The target is a toxin from Alphaproteobacteria, possibly a single domain of it. Its binding site is a mostly helical surface near the start of the chain.

Target sequence: MPVKRTPQAEADLINIFLESAQRFGTKQAEIYAAKLSACFELLETMPSMARERLEISPPVRVHFHGSHVIVYAVEGDDILLLRVLHERRDWERELQ

Starting design, an 87-residue minibinder: DEEEEEDLEEADRLAEEFREAVKAGDEEKAAEIFRKFLDVVGGLSEELLVEEARRLHEIAQDAGASPRTLRLMLELFIRLLRRRRAR

The predicted pose of the binder on its target:
């Protein structure tokens, strides 16, 4: 089953791919996209790997991978990707 | 050069048609137009191709395209990239 995503997370992933392709070339963009997908699959198997950030409402979990911050929630046995943001952005503010 | 300019002009026309289809919620038509767009820009340099694809993805996002439409657009673009690399 593919990892569930909000519309915002879907847009984040598309923008990451296209920006990576523009900056580093399309081959590198595909490699990084595959690494992100593998990371999402790992999070699905271990949803509690990242601690819950209760200061955010509703609470989210935040996992760092490469140059990005993966923001997700646990929904039953699955995860829901909420955002995937660049680590240099003020992502804590964007989550509030 | 002259051929490239004609392709970019056609790409601009398709981009406008695409925007209207997305705004109308016509996902099938938006996908059809995007396929034509990729045919037109598919022969451009990789730099221009990526720039043009980024432009249409931004148009789709701004026009409120569904997540399904956005995902299909990226899948079609990646397929084009793979076809180019196989050559």
């Amino acid at each position: 089953m593919p990892v569930k995503r909000t519309p915002q997370a879907e847009a984040d992933l598309i923008n990451i791919f296209l920006e990576s392709a523009q900056r580093f070339g399309t081959k590198q963009a595909e490699i990084y996209a595959a690494k992100l997908s593998a990371c999402f699959e790992l999070l699905e198997t271990m949803p509690s790997m990242a601690r819950e950030r209760l200061e955010i409402s509703p609470p989210v979990r935040v996992h760092f991978h490469g140059s990005h911050v993966i923001v997700y929630a646990v929904e039953g046995d699955d995860i829901l990707l909420l955002r995937v943001l660049h680590e240099r952005r003020d992502w804590e503010r964007e989550l509030q | 050069d002259e051929e490239e300019e004609e392709d970019l002009e056609e790409a601009d026309r398709l981009a406008e048609e695409f925007r209207e289809a997305v705004k109308a919620g016509d996902e099938e038509k938006a996908a059809e137009i995007f396929r034509k767009f990729l045919d037109v820009v598919g022969g451009l340099s990789e730099e221009l191709l990526v720039e043009e694809a980024r432009r249409l993805h931004e148009i789709a996002q701004d026009a409120g395209a569904s997540p399904r439409t956005l995902r299909l657009m990226l899948e079609l673009f990646i397929r084009l990239l793979r076809r180019r690399r196989a050559r």

Binder helices 3 and 4 face the target's hydrophobic I14, F17 and L18 and the acidic E10, E19 and E30 around them. All structures and binding effects here are computed predictions, not experimental findings. Each trial edits the best design so far and is compared with it.

## Trial 1

Problem: Does A11L+E46S+V50S tend to improve or spoil binding?

Solution: It is predicted to spoil it badly and is dropped. Binder A11, in helix 1, has no steady target contact. Serines may be too short to replace E46 against target T26 and V50 against target A21 and Q22.

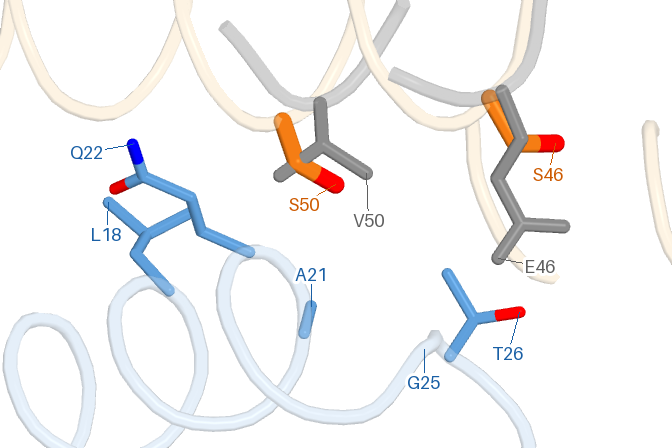
V50S and E46S near target A21, Q22 and T26, with old side chains gray, new ones orange and target residues blue. Dashes in these pictures mark polar contacts in a single prediction; the text follows the consensus of the predictions, so the two can differ.

## Trial 2

Problem: How does predicted affinity change with L74I+L81E+R82M?

Solution: Predicted affinity falls steeply, so the edits are discarded. Binder L74 and L81 originally touch target F17, and R82 pairs with target E30. Putting charge beside that ring and removing the salt bridge could both hurt.

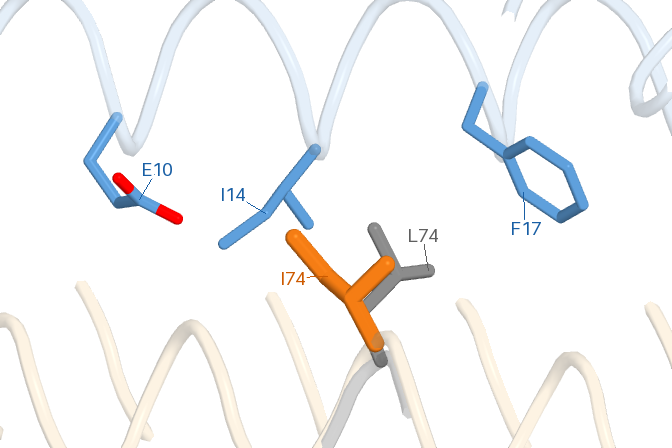
L74I, overlaid on the earlier pose, near target E10, I14 and F17.

## Trial 3

Problem: Does P67V damage the interface?

Solution: No, it likely benefits binding and is kept. In helix 4, valine retains proline's contact with target P7 and also reaches target E10, perhaps outweighing binder R71's lost packing there.

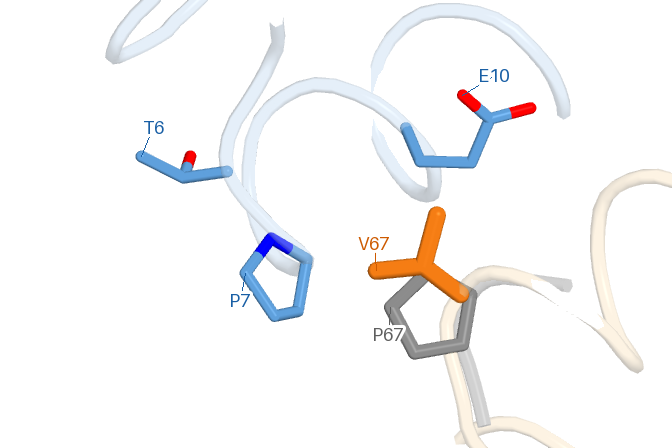
P67V near target T6, P7 and E10.

## Trial 4

Problem: Is E46Q likely to help or hinder binding?

Solution: It is predicted to hinder it greatly, so E46 stays. This helix 3 glutamate hydrogen-bonds to target T26 in the starting design. Glutamine can hydrogen-bond too, so the contacts do not explain the loss.

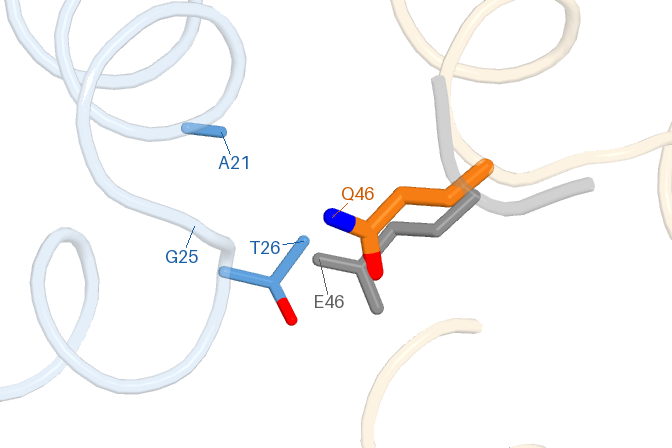
E46Q near target A21, G25 and T26.

## Trial 5

Problem: What does R54D+L70P+R71K do to predicted affinity?

Solution: Predicted affinity drops sharply, and nothing is kept. Aspartate replaces R54, which hydrogen-bonds to target Q22, and may repel target E19. Proline may distort helix 4 where L70 meets target E10 and I14.

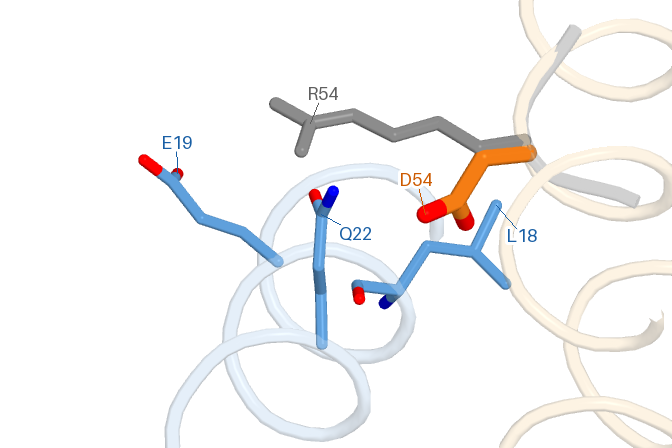
R54D, overlaid on the earlier pose, near target L18, E19 and Q22.

## Trial 6

Problem: Does V50I harm the interface?

Solution: No, predicted binding improves, and I50 carries forward. Both side chains reach from helix 3 to target A21 and Q22, but isoleucine's extra carbon may fill the space better. Binder V67 also gains contact with target R5 and T6.

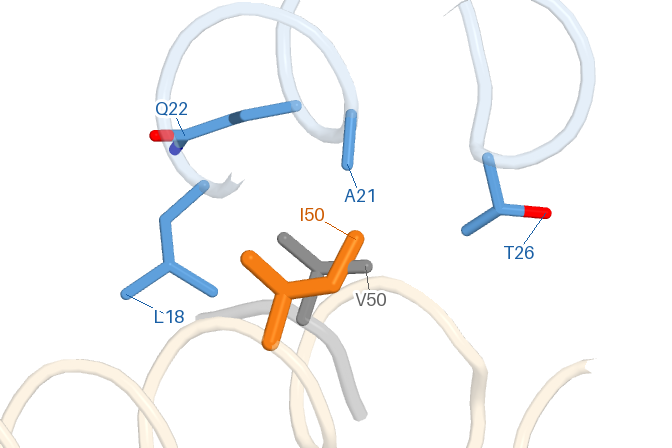
V50I near target A21 and Q22.

## Trial 7

Problem: Does R54T+R71V+R85E strengthen or weaken binding?

Solution: Modelled binding weakens severely, so the arginines stay. Binder R54 hydrogen-bonds to target L18 and Q22, R71 touches target E10, and R85 pairs with target E30. Removing positive charges and adding a negative one probably suits this acidic surface poorly.

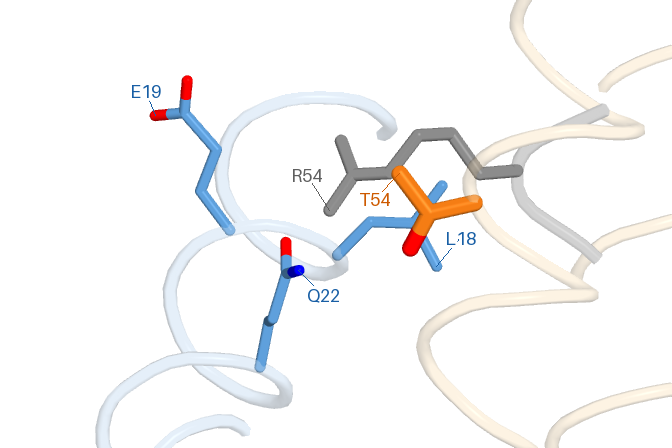
R54T near target L18, E19 and Q22.

## Trial 8

Problem: How does predicted affinity respond to L70I+L74E+F77Y?

Solution: Predicted affinity plunges, and the variant is set aside. Binder L74 lies against target I14 and F17, where burying a charge should be costly, though this trial cannot separate the edits.

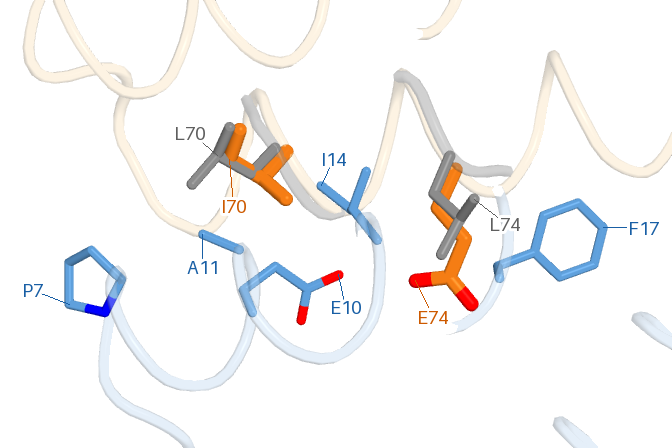
L74E and L70I, overlaid on the earlier pose, near target E10, I14 and F17.

## Trial 9

Problem: Would E46N+V67H+I78Y damage the interface?

Solution: Yes, predicted binding suffers heavily, and the edits are dropped. Rings may crowd the places where V67 meets target R5, T6 and P7 and where I78 meets target F17 and E30. The sensitive binder E46 is also replaced.

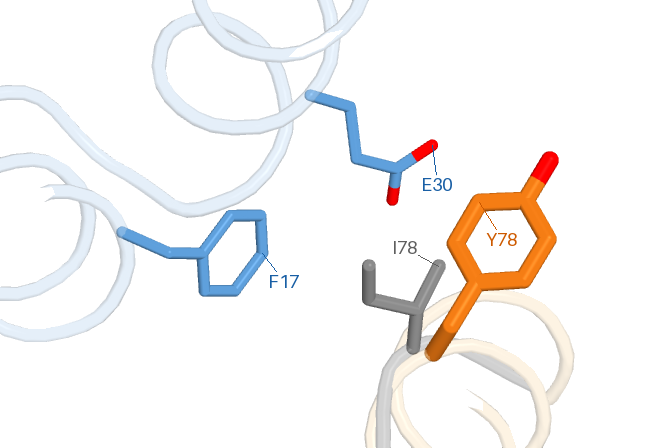
I78Y, overlaid on the earlier pose, near target F17 and E30.

## Trial 10

Problem: Does E46A+V67P+L70Y tend to improve or spoil binding?

Solution: It is expected to spoil it badly and is discarded. It shortens the side chain touching target T26 and undoes the earlier gain beside target P7. The binder cannot be placed reliably, leaving tyrosine's role unknown.

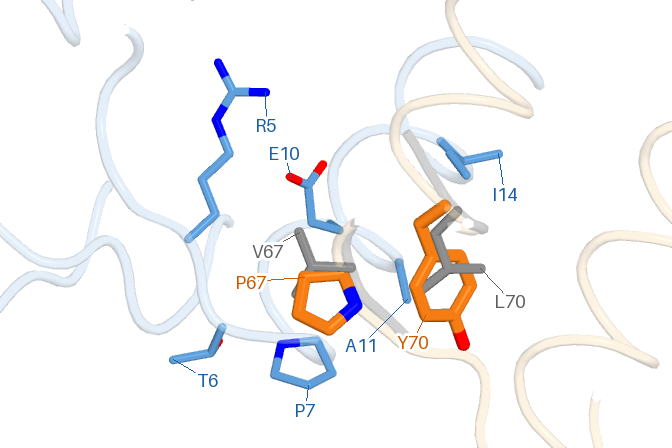
L70Y and V67P near target P7, E10 and I14.

## Trial 11

Problem: What happens to predicted affinity with R54K+L70M+L81T?

Solution: Predicted affinity rises, and all three edits are kept. Lysine retains contact with target L18 and Q22 and adds a salt bridge to E19. Flexible methionine reaches target A11 as well as P7, E10 and I14, while threonine keeps target T26 but loses F17. No single edit can be credited.

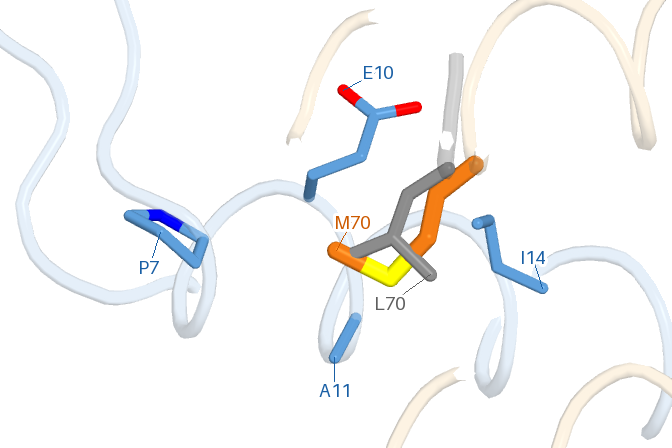
L70M near target P7, E10, A11 and I14.

## Trial 12

Problem: Does I50S+H57L+T81H hurt the interface?

Solution: Yes, predicted binding suffers greatly, so none is retained. Serine probably gives up I50's packing against target A21 and Q22. The other edits may disturb the fit at target I14, L18 and T26.

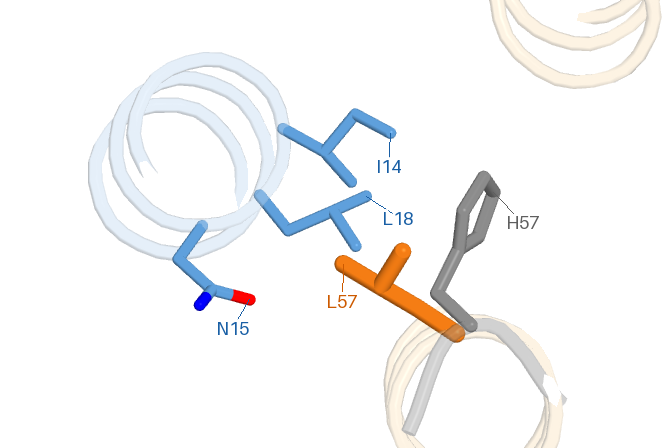
H57L, overlaid on the earlier pose, near target I14, N15 and L18.

## Trial 13

Problem: Does K54N help or hinder binding?

Solution: It hinders predicted binding severely, so K54 stays. Asparagine still touches target L18 and hydrogen-bonds to Q22, but the salt bridge to target E19 disappears, along with some packing elsewhere. Length and positive charge appear to matter here.

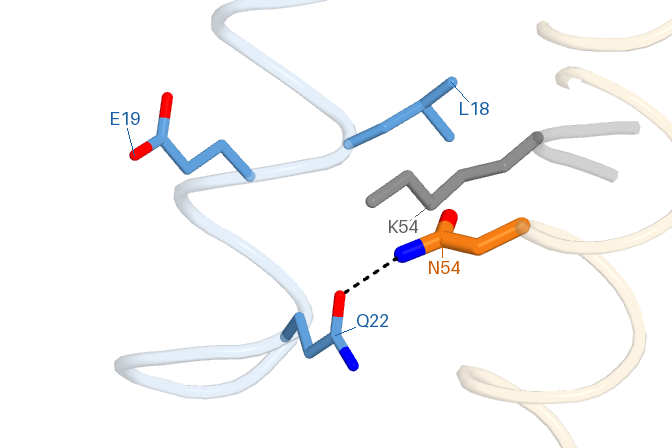
K54N near target L18, E19 and Q22.

## Trial 14

Problem: How does V67A affect predicted affinity?

Solution: Predicted affinity holds about steady, and the edit is not adopted here. Alanine keeps target P7 but loses R5 and E10. New contacts from binder A53 to target L18 and binder L74 to target L13 may compensate.

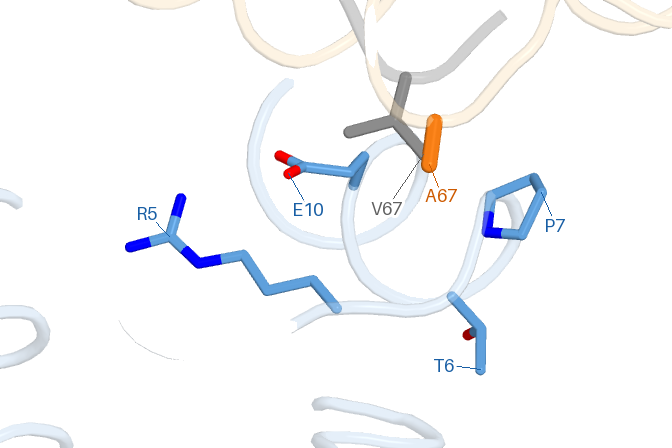
V67A near target R5, P7 and E10.

## Trial 15

Problem: Does V67A+M70Y+F77Y damage the interface?

Solution: No, it likely benefits binding, and all three edits carry forward. Y70 lays a ring against target P7, E10, A11 and I14, the same partners methionine has. Y77 keeps target F17 but loses L18, and A67 touches only target P7. V67A alone is roughly neutral, and the contacts do not clearly explain the gain.

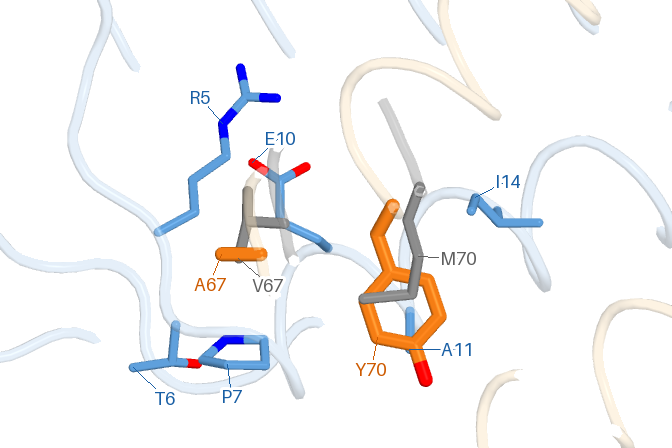
M70Y and V67A near target P7, E10, A11 and I14.

## Trial 16

Problem: Would Y70V improve or spoil binding?

Solution: It is predicted to spoil it badly, so Y70 stays. Valine touches target E10 and I14 but no longer P7 or A11, suggesting that it is too short to span this patch.

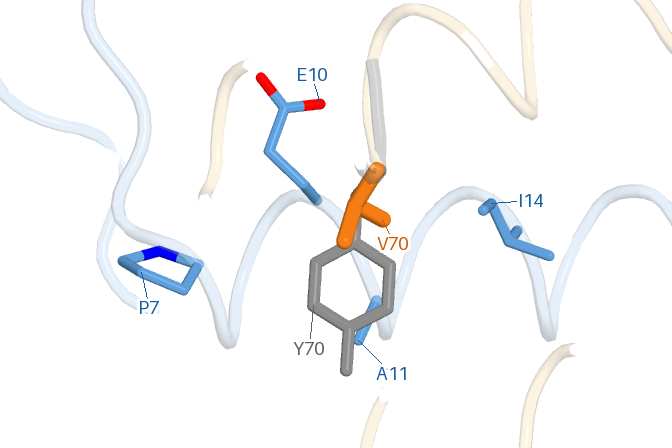
Y70V near target P7, E10, A11 and I14.

## Trial 17

Problem: What does Y70L do to predicted affinity?

Solution: Predicted affinity barely moves, and Y70 remains. Leucine loses target A11 but, unlike valine, still reaches target P7. Reach therefore seems more important than an aromatic ring.

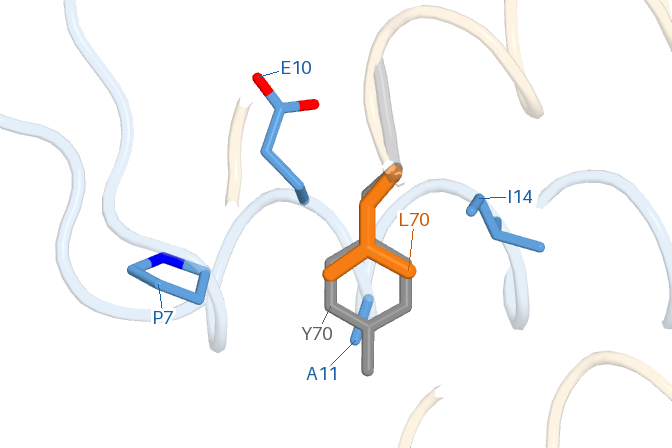
Y70L near target P7, E10, A11 and I14.

## Trial 18

Problem: Does L74Y harm the interface?

Solution: No, binding likely holds, but without a clear gain L74 stays. Both side chains rest against target L13, I14 and F17, so this hydrophobic patch apparently accepts a ring too.

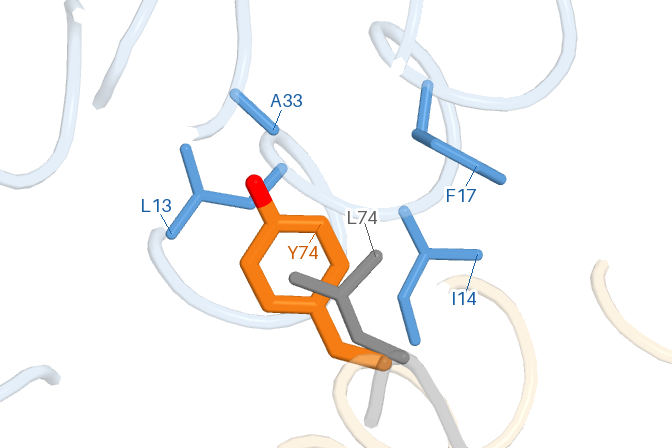
L74Y near target L13, I14, F17 and A33.

## Trial 19

Problem: Does Y70P+R71F+R82V strengthen or weaken binding?

Solution: Computed binding weakens drastically, and the edits are dropped. They remove the arginines that form salt bridges with target E10 and E30, while proline may disrupt helix 4.

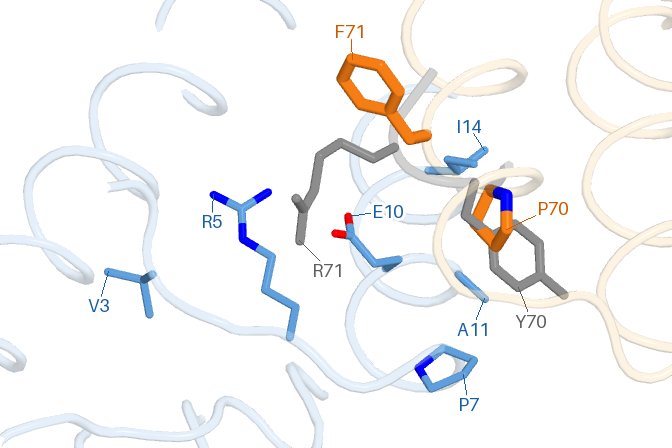
R71F and Y70P, overlaid on the earlier pose, near target R5, P7, E10 and I14.

## What this target wants

The best design overall comes from trial 15. It carries V50I+R54K+P67A+L70Y+F77Y+L81T and is predicted to bind far better than the start.

Final sequence: DEEEEEDLEEADRLAEEFREAVKAGDEEKAAEIFRKFLDVVGGLSEELLIEEAKRLHEIAQDAGASARTYRLMLELYIRLTRRRRAR

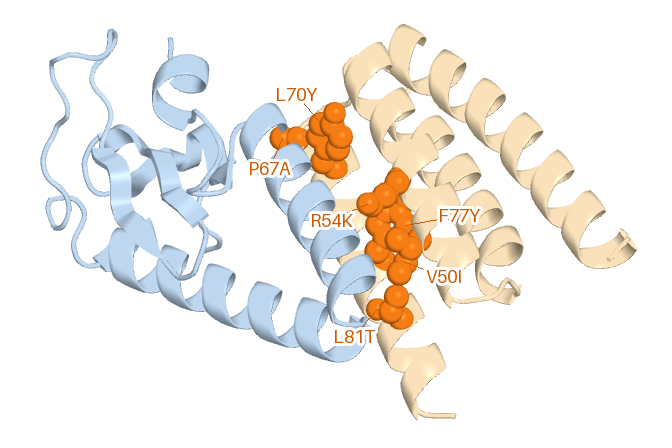
The final complex, with the target pale blue, the binder pale orange and side chains that differ from the start as orange spheres.

On binder helix 3, the predictions favor glutamate at 46 beside target T26, isoleucine at 50 against target A21 and Q22, and a long, positive side chain at 54 near target E19.

On helix 4, they favor valine or alanine at 67 and a side chain at 70, such as tyrosine or leucine, that spans target P7 to I14. Leucine or tyrosine at 74 covers the hydrophobic center, with binder Y77, I78 and T81 around target F17. Binder R71 pairs with target E10, and R82 and R85 with target E30, though none of these arginines is tested alone.

The clearest things to avoid are glutamine at 46, asparagine at 54 and valine at 70. Combined edits also argue, less certainly, against proline at 70, serine at 50, and acidic side chains facing the target's hydrophobic center or its glutamates.